Editing a nanobody against a T9SS type B sorting domain-containing protein

The target is a T9SS type B sorting domain-containing protein from Flavobacteriaceae, possibly a single domain of it, and the binder is a nanobody (VHH). Every structure and binding outcome described here comes from computation, not from experiment.

Target sequence: MVVEDENGCTAEAQINMEFIDIEIPNFFTPNDDGDNDTWVPENLEGFPRARVEVFDRYGRIITQFGHKGEWDGTYNGSLLPTGDYWYTITLDGGRQFVGNVTLYR

Starting design: QVQLQESGGGLVQAGGSLRLSCAASGSTSSIDYMGWYRQAPGKEREFVAGIRRGGSTGYADSVKGRFTISRDNDTVYLQMNSLKPEDTAVYYCAALAERIDRRGTYELYWGQGTQVTVSS

Structure prediction before any mutation:
């Protein structure tokens, strides 16, 4: 069974295509306990042209990633403190989500 | 809805100064944050400076001590002193605002950009 890297596909892959939208966590705990150690919108991998940006409270760009990325709560290799950060998620068709995420240490 | 209009860009020699302005209009009472970003050709957009509704500010390390962000009502300014050729970029204003018609939902608005060129 062949599956394309977009939600479009051959006739075989169309049987496996899902209409699951992203779900956006509002917190994570990058404390290396195996739970919630990274932040990533759920089902992001289903949107190959997705772009995610995370910003600190002053608008500094903390991380940028596509549909296969995630954020481990660091900036340039340094651990960021507990606090509120905000994100933008841009999907196909101009769909944009903007909100905030809390990092707990 | 929020609209942003930048002005103040131009050509300046290294060591010179420019002052950028960004006027916000529309539903401006819902703006939580305004900031400046820049993008040089072939590079990704980068943060320059930001100001929160309460007046607190943040700066990229590359501009600290040379640039000052300030706010007067619905207009945000970026005073750029001691300009260097590496400051050459299109400068964009951005605003983060809560949507009035859907509480808890935010949008990020961008201006059209203003070119800053610093010659050596």
């Amino acid at each position: 069974m062949v599956v394309e890297d977009e939600n479009g596909c051959t006739a075989e892959a169309q049987i496996n295509m899902e209409f699951i939208d992203i779900e956006i966590p509002n917190f994570f705990t990058p404390n290396d306990d195996g739970d919630n150690d990274t932040w990533v919108p759920e089902n992001l991998e289903g949107f190959p042209r997705a772009r995610v940006e995370v910003f600190d409270r002053y608008g500094r760009i903390i991380t940028q990633f596509g549909h296969k990325g995630e954020w481990d709560g660091t900036y340039n290799g340094s651990l960021l403190p507990t606090g509120d950060y905000w994100y933008t998620i841009t999907l196909d068709g101009g769909r944009q989500f903007v909100g905030n995420v809390t990092l707990y240490r | 809805q929020v609209q942003l209009q930048e002005s103040g860009g131009g050509l300046v020699q290294a060591g010179g100064s420019l002052r950028l302005s960004c006027a916000a209009s529309g539903s401006t009472s819902s703006i939580d944050y305004m900031g400046w970003y820049r993008q040089a050709p072939g590079k990704e957009r980068e943060f320059v400076a930001g100001i929160r509704r309460g007046g607190s500010t943040g700066y990229a390390d590359s501009v600290k001590g040379r640039f000052t962000i300030s706010r007067d009502n619905d207009t945000v300014y970026l005073q750029m002193n001691s300009l260097k050729p590496e400051d050459t970029a299109v400068y964009y204003c951005a605003a983060l605002a809560e949507r009035i018609d859907r509480r808890g939902t935010y949008e990020l608005y961008w201006g059209q950009g203003t070119q800053v060129t610093v010659s050596s």

Residues are numbered sequentially along each chain, not by an antibody scheme. In the starting model, the nanobody covers a target loop, R57 to I61, and the strands beside it. Binder Y33, in CDR1, hydrogen bonds to the backbone of target Y58 and rests against target Y58, G59 and W86. From the binder's framework, Y37 lies against target F55 and G59 and hydrogen bonds to the latter's backbone, while F47 covers target Y58, G59 and R60.

In CDR2, binder R52 hydrogen bonds to the backbone of target R57, bringing two positive charges close together, and the backbone of binder Y59 hydrogen bonds to target R60. CDR3 covers a hydrophobic patch on the strands: binder L96 meets target W86, binder Y106 meets target V98, and binder L108 meets both. Each mutant is made from, and compared with, the best design so far, called the template.

1. The first mutant combines G50V in CDR2 with Y106I in CDR3. With these edits, predicted binding suffers greatly. In the template, binder G50 only grazes target Y58, and binder Y106 lays its ring against target V98. The mutant cannot be placed on the target with confidence, so its contacts are unknown. Valine may crowd the loop, or isoleucine may be a poor substitute for the ring, but the pair does not separate these possibilities. The starting design remains the template.

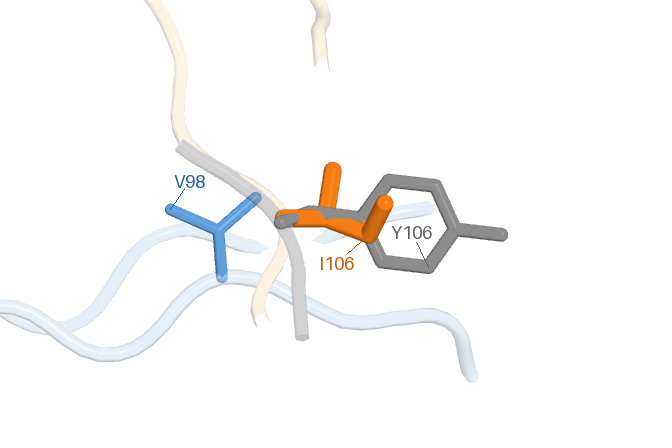
Y106I is shown near target V98, with the mutant laid onto the template's pose, the old side chain in gray, the new one in orange and the target in blue. Throughout, dashed lines are the polar contacts of just the one model drawn; only those that persist from model to model count as bonds in the text.

2. The next mutant carries G50M alone. On this prediction, the edit would make binding far weaker. Binder G50 sits at the edge of target Y58, and with methionine there the model finds no reliable pose. A light contact does not always mean spare room: glycine may suit this spot because it has no side chain to obstruct the target loop. The edit is dropped.

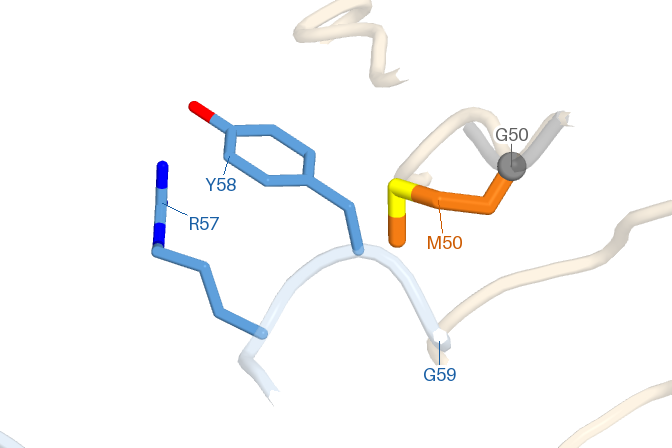
G50M is overlaid on the template's pose beside target R57, Y58 and G59.

3. If the binder is given G58A in CDR2 and E107T in CDR3, it will likely bind the target far worse. Binder G58 brushes target Y58, and binder E107 has only marginal contact with target V98. One edit adds a methyl group and restricts the backbone, while the other trades a negative charge for a short, branched side chain. No dependable pose emerges, and this mutant alone cannot assign the loss to either edit. Neither is kept.

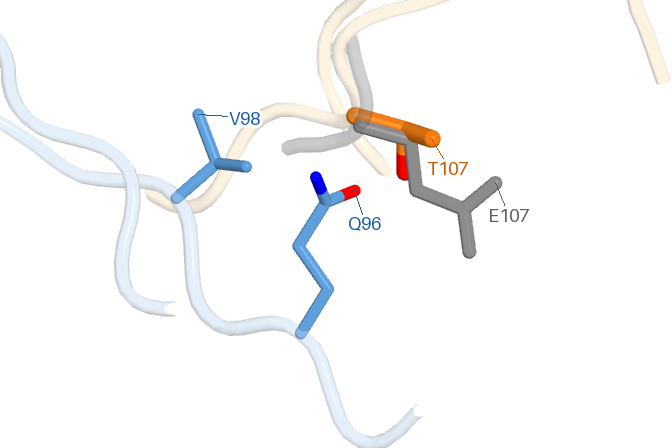
E107T is shown with target Q96 and V98, using the template's pose.

4. With S56I in CDR2, the binder is predicted to be far looser than the template. Binder S56 is small and polar, and lies just within reach of target R57 and Y58. Isoleucine removes its hydroxyl and adds hydrophobic bulk next to a charged residue. That mismatch is a plausible cause, although the mutant's placement is too uncertain to confirm it. Serine stays.

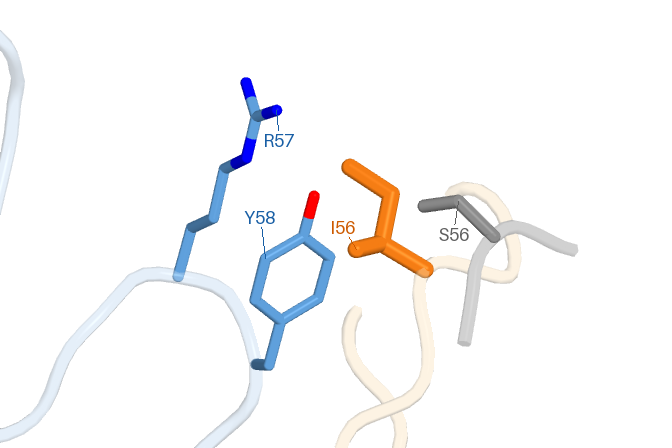
S56I is shown beside target R57 and Y58.

5. For the R52F mutant, also in CDR2, the computed verdict is strongly detrimental. Binder R52 sits near the like charge of target R57, and phenylalanine would remove that repulsion. However, its ring cannot reproduce arginine's hydrogen bond to the target backbone, and the mutant has no convincing pose. The bond or the shape of arginine may be worth more than the repulsion costs. The template is unchanged.

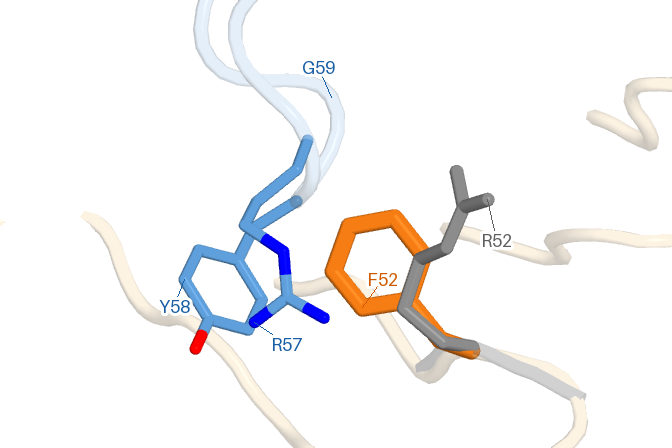
R52F is laid onto the template's pose near target R57, Y58 and G59.

6. In the case of L108V, in CDR3, predicted binding suffers heavily. Binder L108 spans target W86 and V98 in the template, whereas the valine mutant cannot be positioned reliably. Valine is still hydrophobic, but it is one carbon shorter and branches nearer the backbone. This suggests that the patch needs reach and shape as well as a nonpolar surface. Leucine is retained.

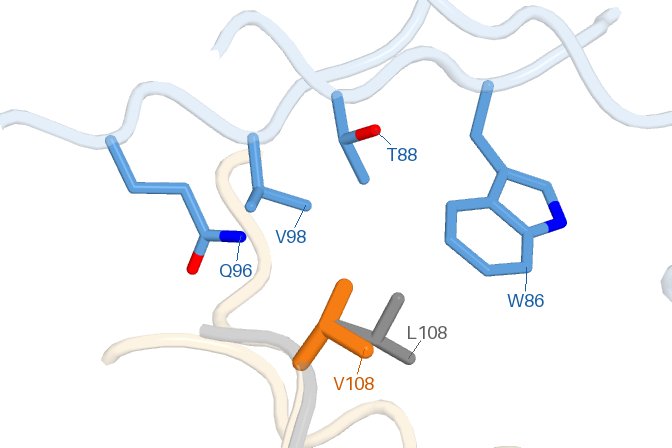
L108V is overlaid on the template's pose with target W86, T88, Q96 and V98.

7. On this prediction, L96N in CDR3 would make binding much weaker. Binder L96 rests on the indole ring of target W86. Asparagine is roughly similar in size, but its amide needs hydrogen-bond partners and is costly to bury against a largely nonpolar surface. That may be why the model no longer settles on a bound arrangement. The edit is discarded.

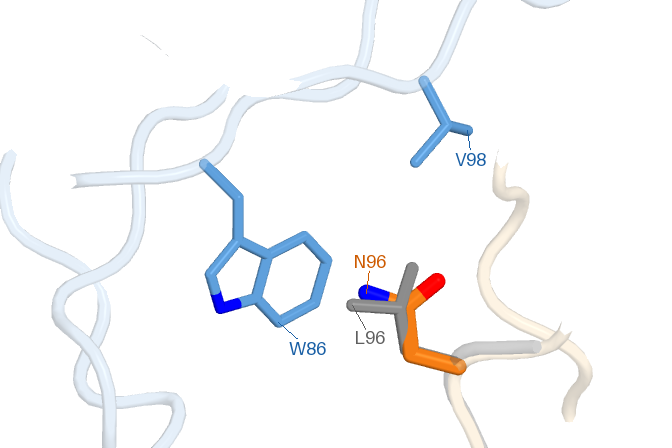
L96N is shown in the template's pose next to target W86 and V98.

8. If the binder receives Y106S and L108K together, it will likely bind far worse. In the template, these two CDR3 residues cover target V98, and the leucine also reaches target W86. Serine takes away the aromatic ring, and lysine brings a charge to the hydrophobic patch. Either could account for the lack of a trustworthy pose, and neither is carried forward.

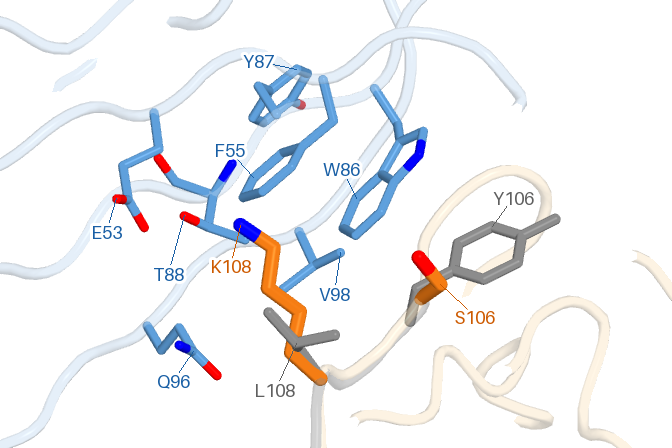
L108K and Y106S are laid onto the template's pose among target E53, F55, W86, Y87, T88, Q96 and V98.

9. The mutant with S56L and G58W, both in CDR2, is expected to bind much more loosely than the template. Both original residues are small and skim target Y58, with the serine also near target R57. Their replacements are larger and hydrophobic, and the resulting pose is too uncertain to read. Crowding of the target loop would fit both this result and that of S56I, though the share of each edit is unknown. The template stands.

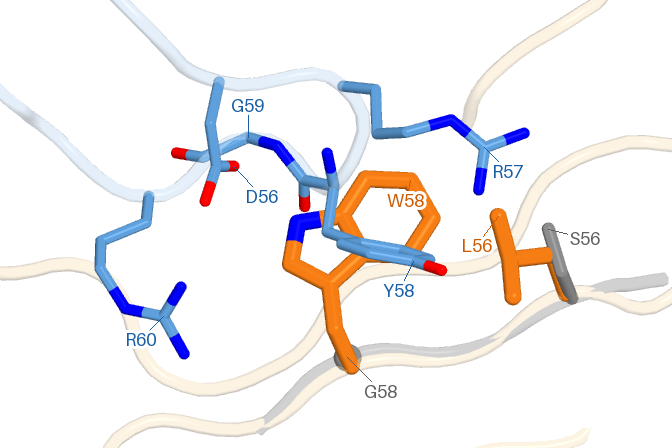
G58W and S56L are overlaid on the template's pose beside target D56, R57, Y58, G59 and R60.

10. For G50W in CDR2 paired with Y106W in CDR3, the predicted effect is severely detrimental. Tryptophan replaces both the glycine beside target Y58 and the tyrosine on target V98, and no credible pose results. Since G50M alone is damaging, bulk at binder position 50 could be enough to explain this. Whether position 106 would accept tryptophan by itself remains open. Both edits are set aside.

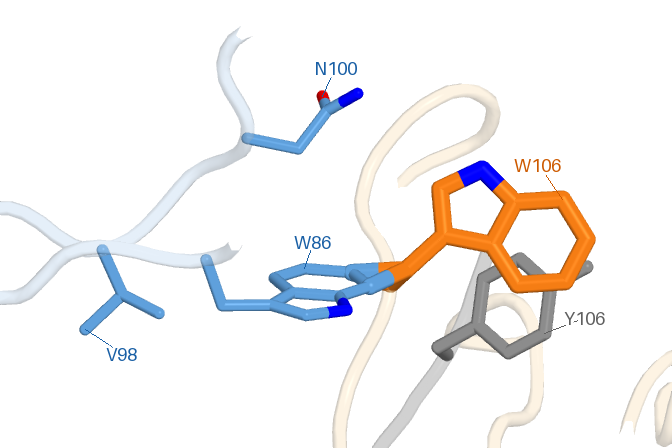
Y106W is shown with target W86, V98 and N100.

11. With D32E in CDR1 and G54D in CDR2, predicted binding improves greatly. Neither original residue has a steady contact with the target, and binder E32 still has none. Binder D54, however, forms a salt bridge with target R57, and the unchanged binder S56 gains a hydrogen bond to the same arginine. A carboxylate here may also offset the positive charges of binder R52 and target R57. The contacts point toward G54D, but neither edit is tested alone, so the gain belongs to the pair. This mutant becomes the template.

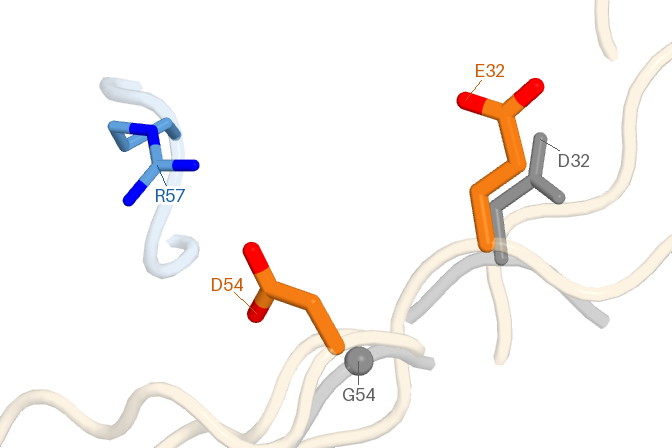
G54D and D32E are shown with target R57.

12. G58A is now made alone, on the new template. On this prediction, it would make binding far weaker. Where glycine only brushes target Y58, binder A58 presses against it, and binder Y37 gains contact with target F55 and I61. Meanwhile, binder F47 loses its contact with target Y58, and both the salt bridge from binder D54 and the hydrogen bond from binder S56 to target R57 disappear. A single methyl group seems to shift how the loop is seated, adding some contacts at the expense of more useful ones. Glycine is kept.

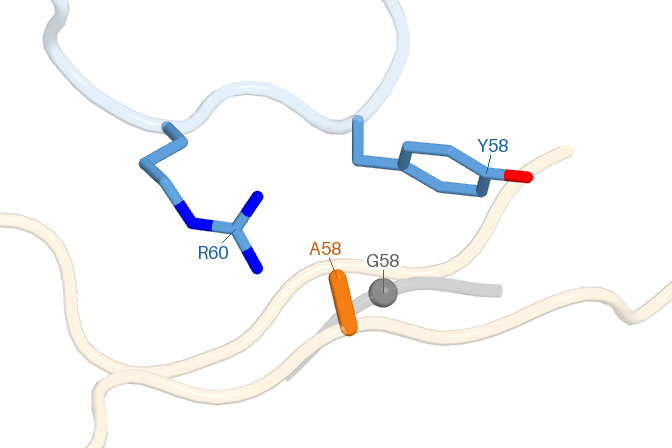
G58A is shown beside target Y58 and R60.

13. If the binder is given I100P in CDR3, it will likely bind the target about as well as before. Neither isoleucine nor proline makes a lasting contact with the target, and the loop appears to tolerate proline's backbone constraint. Elsewhere, binder K64 comes near the like charge of target R60, with no evident net effect. The template keeps isoleucine.

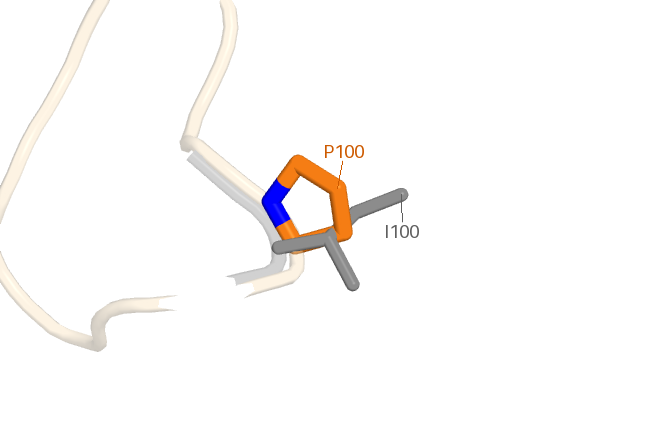
I100P is shown with no target residue close enough to be drawn.

14. With E98D in CDR3, the binder is predicted to be tighter than the template. The edit keeps the negative charge and shortens the side chain by one carbon, and neither version steadily touches the target. The changes appear elsewhere: binder G104 gains a backbone-to-backbone hydrogen bond with target N100, and binder Y106 now lies against target W86, while the salt bridge between binder D54 and target R57 is lost. The effect is presumably indirect, perhaps through a CDR3 shape that fits the strands more closely. This mutant becomes the template, carrying D32E, G54D and E98D.

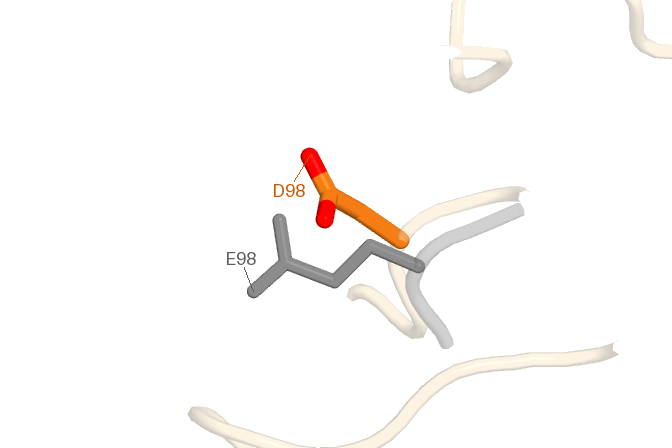
E98D is shown without target residues, as none lies near enough to be drawn.

15. For Y33A in CDR1, the computed verdict is strongly detrimental. Binder Y33 links the two parts of the site, contacting target Y58 and G59 in the loop and target W86 on a strand. Alanine has neither the ring for that packing nor the hydroxyl for the hydrogen bond to the backbone of target Y58. Losing both probably explains why the mutant has no well-defined pose. Tyrosine stays.

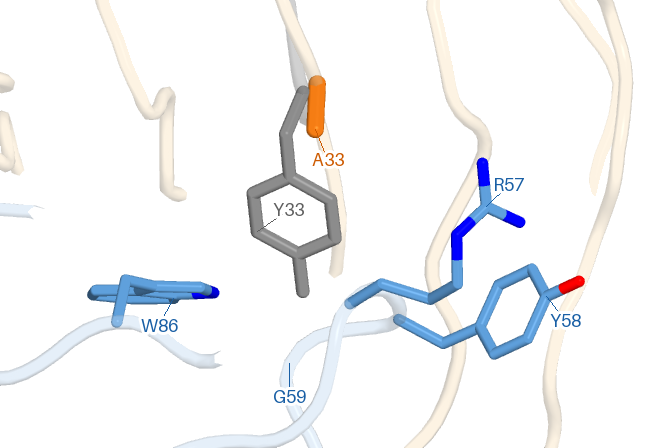
Y33A is laid onto the template's pose with target R57, Y58, G59 and W86.

16. As for R52E in CDR2, predicted binding suffers greatly. In the template, binder R52 hydrogen bonds to the backbone of target R57 and also lies along target R57 and Y58. Glutamate could in principle attract the target arginine, yet the mutant cannot be placed with any certainty. Like phenylalanine, it lacks arginine's long hydrogen-bond-donating side chain, which suggests that this feature matters more here than matching charges. The edit is not adopted.

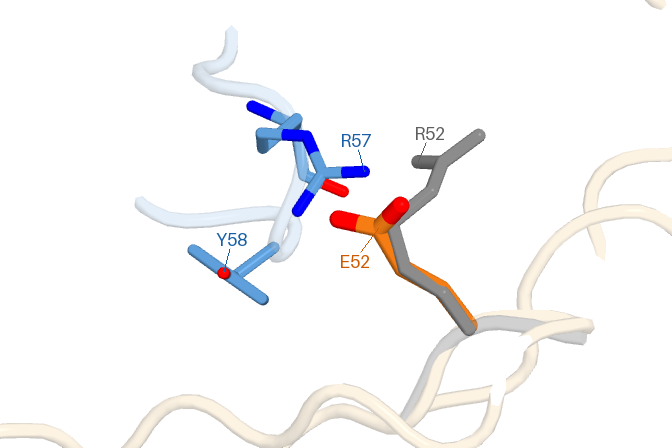
R52E is overlaid on the template's pose beside target R57 and Y58.

The best design overall is mutant 14, which differs from the start by D32E, G54D and E98D. It is predicted to bind far better than the starting design, and its interface is modelled with confidence.

Final design: QVQLQESGGGLVQAGGSLRLSCAASGSTSSIEYMGWYRQAPGKEREFVAGIRRDGSTGYADSVKGRFTISRDNDTVYLQMNSLKPEDTAVYYCAALADRIDRRGTYELYWGQGTQVTVSS

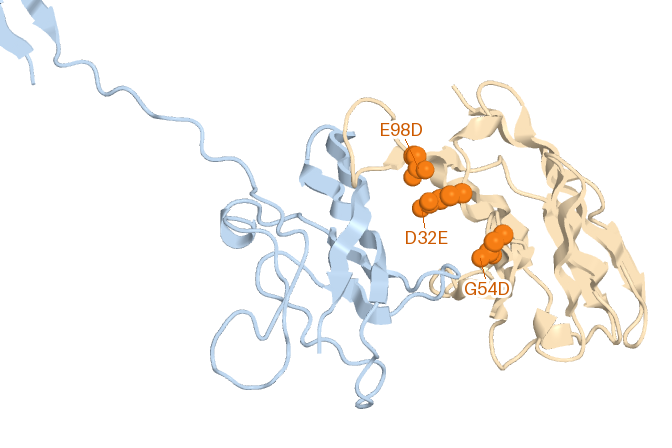
The whole final complex is shown with the target in pale blue, the binder in pale orange and the side chains that differ from the start as orange spheres.

The predictions favor a binder that holds both the target's R57 to I61 loop and its W86 and V98 patch. At the loop, this means aromatic side chains at binder Y33, Y37 and F47, with both tyrosines hydrogen bonding to the target backbone. It also means arginine at binder position 52, despite the nearby like charge, and a backbone hydrogen bond from binder Y59 to target R60. Small residues are favored around target Y58: glycine at binder positions 50 and 58, and serine at 56.

On the strands, the predictions favor leucine at binder positions 96 and 108. In the final model, binder Y106 lies across target W86, V98, G99 and N100, and the backbones of binder G104 and Y106 pair with those of target N100 and V98. Framework salt bridges join binder E44 to target R51 and binder R45 to target E53, although no edit tests them.

The predicted gains come from acidic residues at positions that initially have no steady target contact: binder E32 and D54 as a pair, and then D98. The D54 salt bridge is absent from the final model, so it does not appear essential. The changes to avoid, on these predictions, are adding bulk beside target Y58, removing the side chain of binder Y33, replacing binder R52 merely to relieve its charge, and putting shorter or polar side chains in place of the leucines over target W86.